A tryptophan sits among basic side chains and beside a patch of leucines on the target, a phasin domain-containing protein from Paracoccaceae. Every structure and outcome described here came from computation, and none was checked by experiment.

Target sequence: MSFQWDDFIKRVLDGASLLAAQTVKGAVDQARKDTETFLRDTREKLERWTRALAKGDLERDEFELLIAARRSNMKMHALQAAGVTQNSLERFRSGLISLLIDSAFDVVS

Starting minibinder, 71 residues: SIAERARAKLDAGETLTKDEQRELVNAFYAVLKAKGRLIFADFFKEEIEESGFEDKDFKHLLPYMMLNLMQ

That tryptophan, target W49, met F43 and E47 on the binder's third helix. From the same helix, F40 and F44 reached the leucines, while E46, E47 and E50 formed salt bridges within the target's K45, R48 and R70 cluster. This design was the first running best.

## Mutant 1: F40H

F40H was strongly disfavored by the calculation. Binder F40 had nestled among target L58, E62, L65 and L66, and the mutant could not be placed reliably. Histidine was probably too polar for this largely hydrophobic patch.

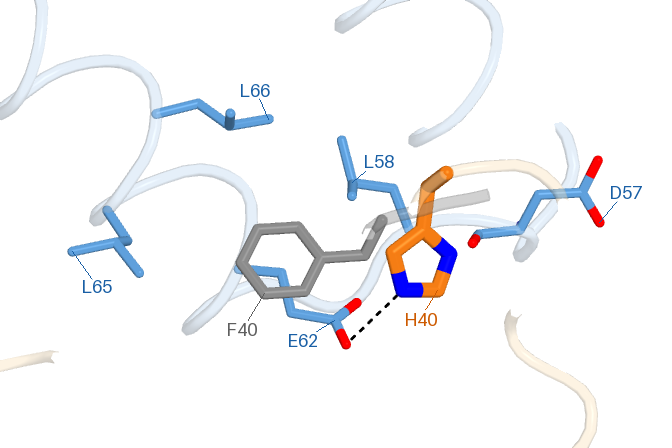
F40H, with the old side chain in gray, the new one in orange, and target D57, L58, E62, L65 and L66 in blue. In every panel, a dashed line is a polar contact in that particular model; some don't hold up in repeat predictions, and the text doesn't count them.

## Mutant 2: F40L/F43Y/E47P

Computed binding fell sharply with F40L/F43Y/E47P, and no dependable complex emerged. All three positions had faced the leucines or target W49 from helix 3. Proline can disrupt a helix, but its effect could not be separated from the two aromatic substitutions.

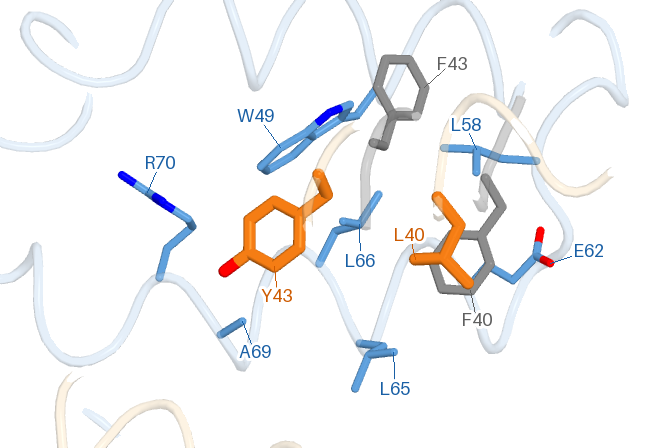
F40L and F43Y near target W49, L58, L65 and L66.

## Mutant 3: F43D

F43D was predicted to bind far more weakly. The ring had contacted target R48, W49, A52, L58 and L66. Aspartate made a salt bridge to R48 and a hydrogen bond to W49, but lost A52 and L58 as the binder shifted. Polar bonds apparently could not replace the ring's broad nonpolar contact.

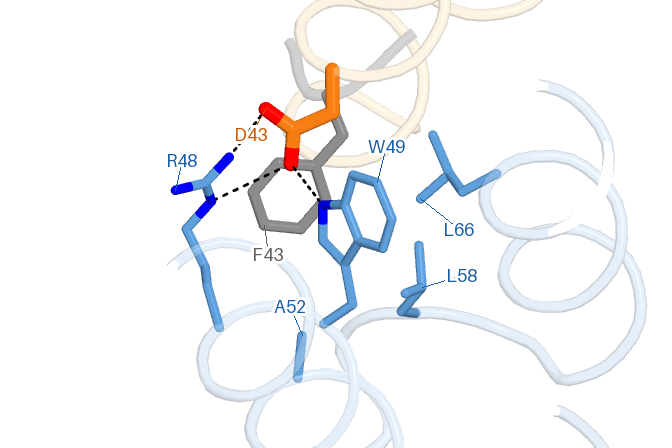
F43D among target R48, W49, A52, L58 and L66.

## Mutant 4: D57R

D57R was predicted to stabilize the complex and became the running best. This binder loop position gave up a salt bridge to target R71, and arginine only grazed A69 and S72. The benefit may have been indirect: on helix 4, binder M65 gained target E64 and A68, and binder L69 reached target D61, although binder F58 lost its contacts.

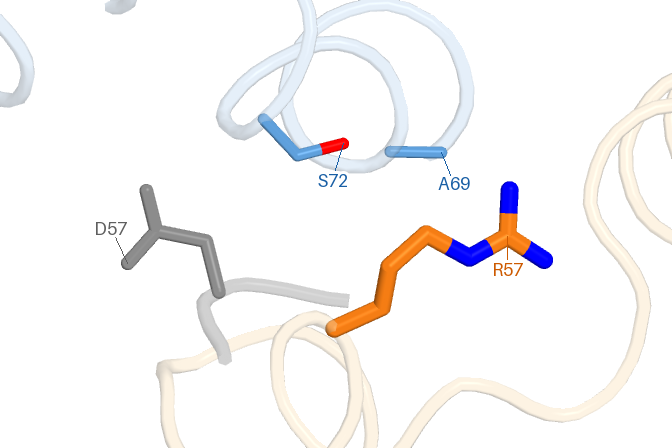
D57R near target A69 and S72, with the old binder laid onto the new pose.

## Mutant 5: K56F

K56F was expected to hurt. The loop lysine had no lasting partner, whereas phenylalanine lay against target R71 and S72. Changes elsewhere may have outweighed this: binder F44 and L62 lost target L65, and binder R57 approached the like-charged target R70.

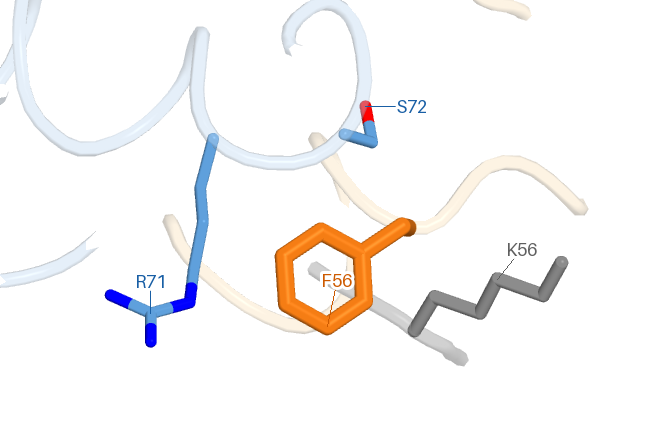
K56F beside target R71 and S72.

## Mutant 6: F40N/F43A/R57D

The calculation heavily disfavored F40N/F43A/R57D, which had no trustworthy placement. Besides undoing D57R, it removed both rings from the target surface around L58 and L66, probably the greater loss.

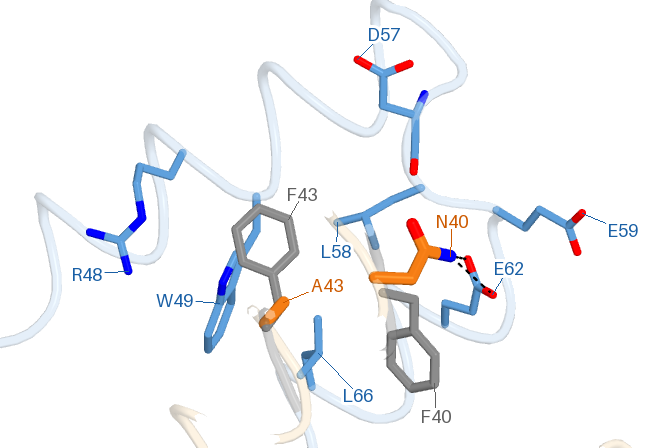
F40N and F43A near target W49, L58, E62 and L66.

## Mutant 7: F40Y

F40Y was predicted to destabilize the complex greatly. Tyrosine kept target L58, E62 and L66 but lost L65. Together with F40H, this suggested that the site had little tolerance for a polar group, even on an aromatic ring.

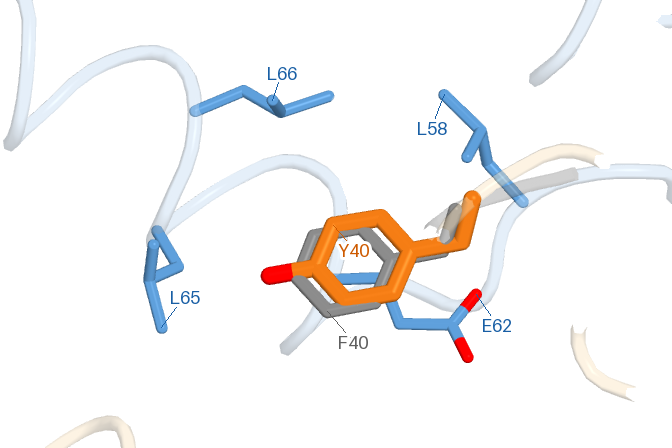
F40Y among target L58, E62, L65 and L66.

## Mutant 8: F28M/E50K/R57Y

With F28M/E50K/R57Y, computed binding dropped steeply. Binder positions 28 and 57 made at most glancing contact before or after. E50K replaced salt bridges to target K45 and R70 with a positive charge near K45, making repulsion a plausible cause, though it was not tested alone.

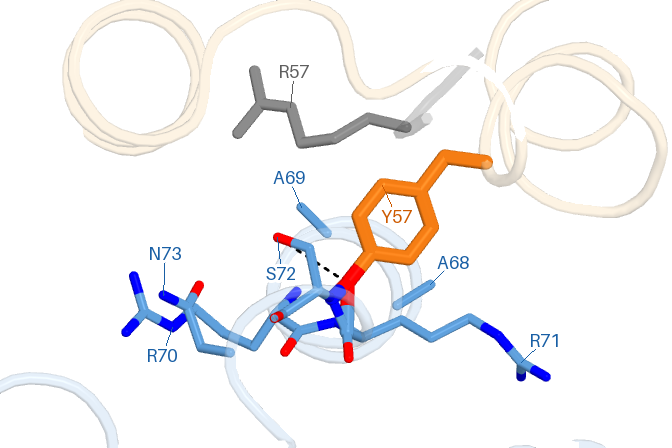
R57Y beside the target stretch from A68 to N73.

## Mutant 9: E47K

E47K was expected to hurt badly. The glutamate had rested against target W49 and paired with K45 and R70, while the mutant found no convincing position. The basic cluster likely repelled the lysine.

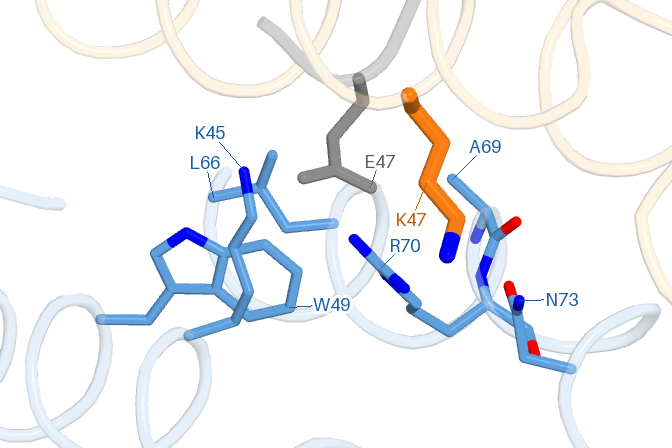
E47K laid onto the earlier design's pose, near target K45, W49 and R70.

## Mutant 10: F43D

F43D, now on the D57R background, was again strongly disfavored by the calculation. Aspartate bonded to target R48 and W49 but abandoned A52, L58 and L66, reinforcing the case for a large hydrophobic side chain here.

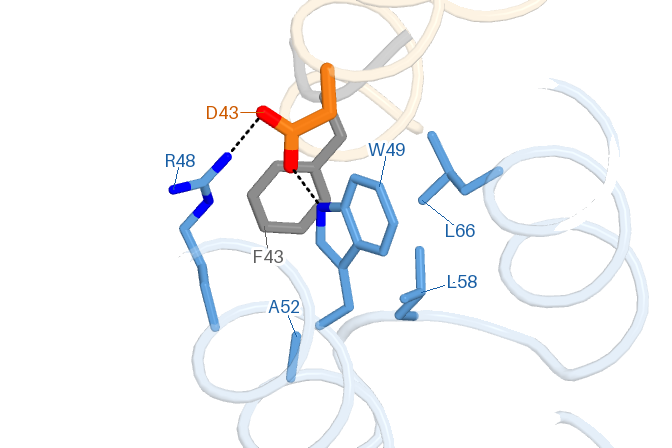
F43D with target R48, W49, A52, L58 and L66.

## Mutant 11: F44L

Computed binding went down with F44L. On helix 3, phenylalanine had leaned on target L65, whereas leucine merely brushed L65 and L66. The smaller side chain seemed to lack the necessary reach.

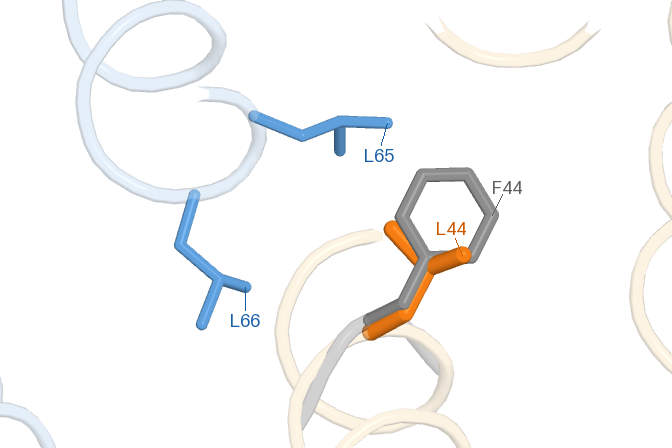
F44L beside target L65 and L66.

## Mutant 12: K56F/R57E/L61K

K56F/R57E/L61K was predicted to bind more tightly, and all three substitutions passed into the running best. Binder F56 settled against target A69, while binder E57 and K61 had no persistent partners. Target K45 regained packing with binder E47 but lost its salt bridge to E46.

K56F alone had been disfavored, with its ring on target R71 and S72, so context evidently mattered. Removing the arginine that had then approached target R70 may have helped, but no single substitution could be credited.

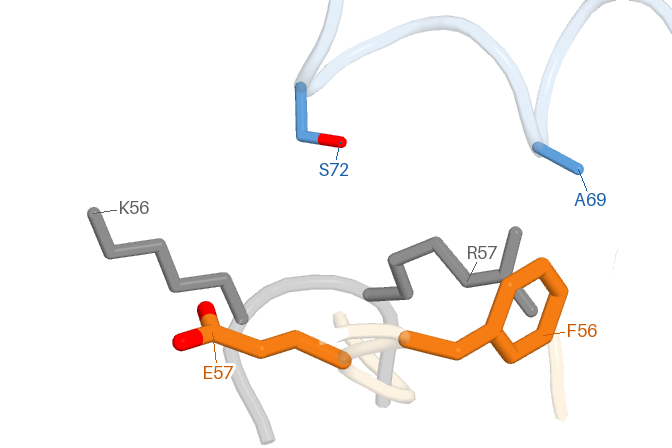
K56F and R57E near target A69 and S72.

## Mutant 13: E50D

E50D left computed binding essentially unchanged and was not kept. Aspartate preserved the salt bridge to target K45, which also paired with binder E46 again. Charge appeared to matter more than length here.

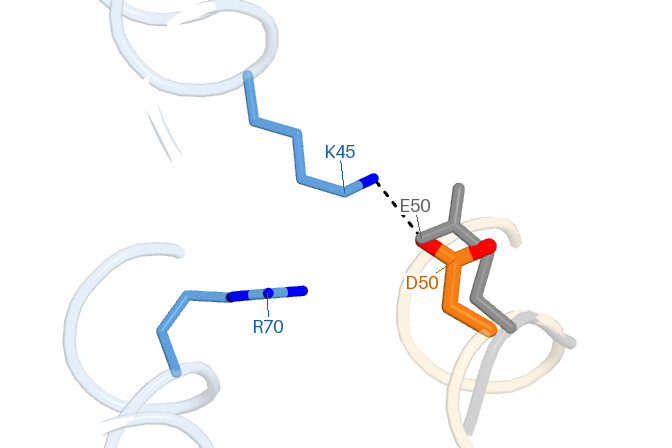
E50D near target K45 and R70.

## Mutant 14: R37N/L62M/M65K

Much weaker binding was predicted for R37N/L62M/M65K. The loop arginine's salt bridges to target E59 and E62 gave way to a hydrogen bond with E62. On helix 4, binder M62 added target A68, while K65 lost target E64. Losing the charge pairing was one possible cause.

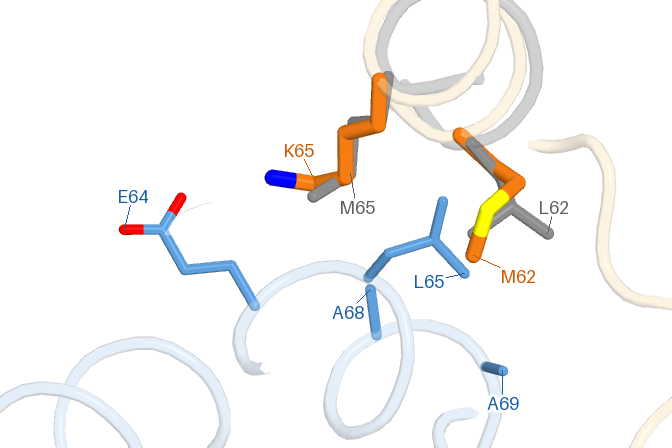
L62M and M65K against target E64, L65, A68 and A69.

## Mutant 15: F28Q/R37K/L69M

F28Q/R37K/L69M was predicted to destabilize the complex severely. Lysine retained the salt bridges to target E59 and E62, but neither Q28 nor M69 held a contact. The binder shifted and helix 4 lost much of its grip, so preserving the charge at position 37 was not enough in this combination.

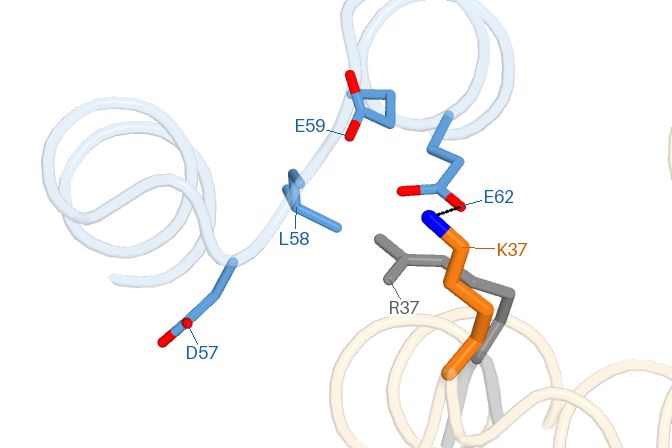
R37K near target D57, L58, E59 and E62.

## Mutant 16: L69Y

L69Y was disfavored by the calculation. Tyrosine kept target D61 and E62, adding contact with L65 and a hydrogen bond to E62. However, binder L62 lost target L65 and A69, suggesting that the bulkier ring gained its contacts at the expense of the rest of helix 4.

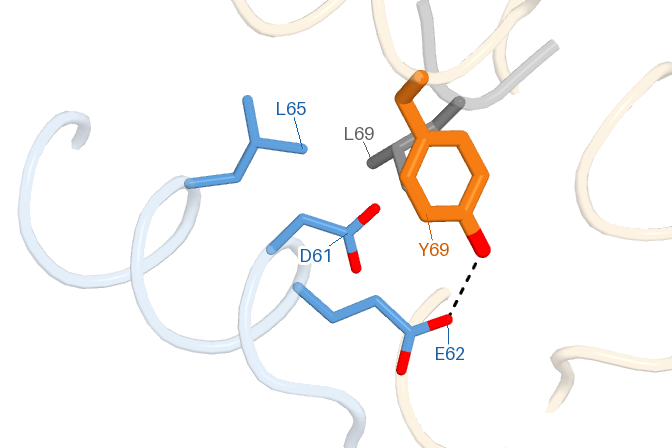
L69Y against target D61, E62 and L65.

## Mutant 17: R37N/E46D/E47I

Computed binding plunged with R37N/E46D/E47I. Binder D46 still paired with target R48, but N37 lost the salt bridges to E59 and E62. I47 touched target K45, W49 and R70 without offering a countercharge. The missing charge pairs probably outweighed a new hydrogen bond from binder S51 to target R70.

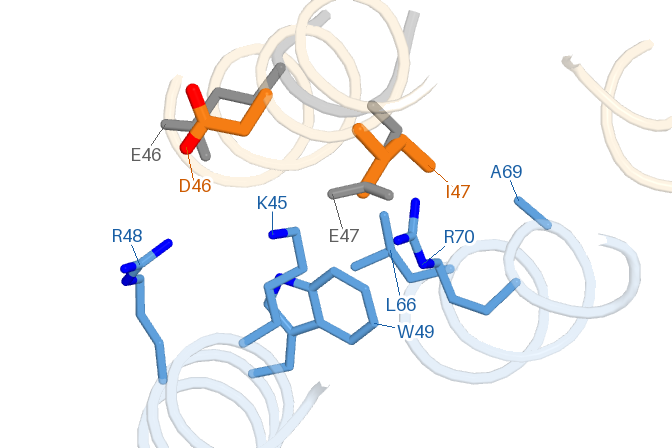
E46D and E47I near target K45, R48, W49 and R70.

## What the predictions favored

The best design overall was mutant 12. It differed from the start by K56F/D57E/L61K and was predicted to bind far more tightly, with a confidently modelled interface.

Final sequence: SIAERARAKLDAGETLTKDEQRELVNAFYAVLKAKGRLIFADFFKEEIEESGFEDFEFKHKLPYMMLNLMQ

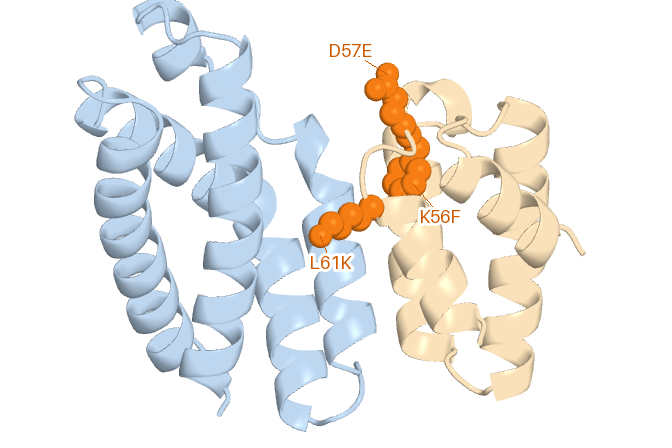
The final complex, with the target in pale blue, the binder in pale orange and side chains that differ from the start as orange spheres.

The predictions favored a hydrophobic center flanked by complementary charges. At the center, binder F40, F43 and F44 covered target W49 and the leucines L58, L65 and L66. On one flank, acidic side chains at binder positions 46, 47 and 50 faced target K45, R48 and R70, with either acid serving at 50. On the other, binder R37 paired with target E59 and E62, though it was never changed alone. Nonpolar binder residues F56, L62, M65 and L69 extended the interface along the target helix from D61 to A69, with F56 favored only alongside E57 and K61.

The calculations argued against polar groups at binder positions 40 and 43, a smaller side chain at 44, positive charge facing the basic cluster, and added bulk that cost neighboring residues their contacts.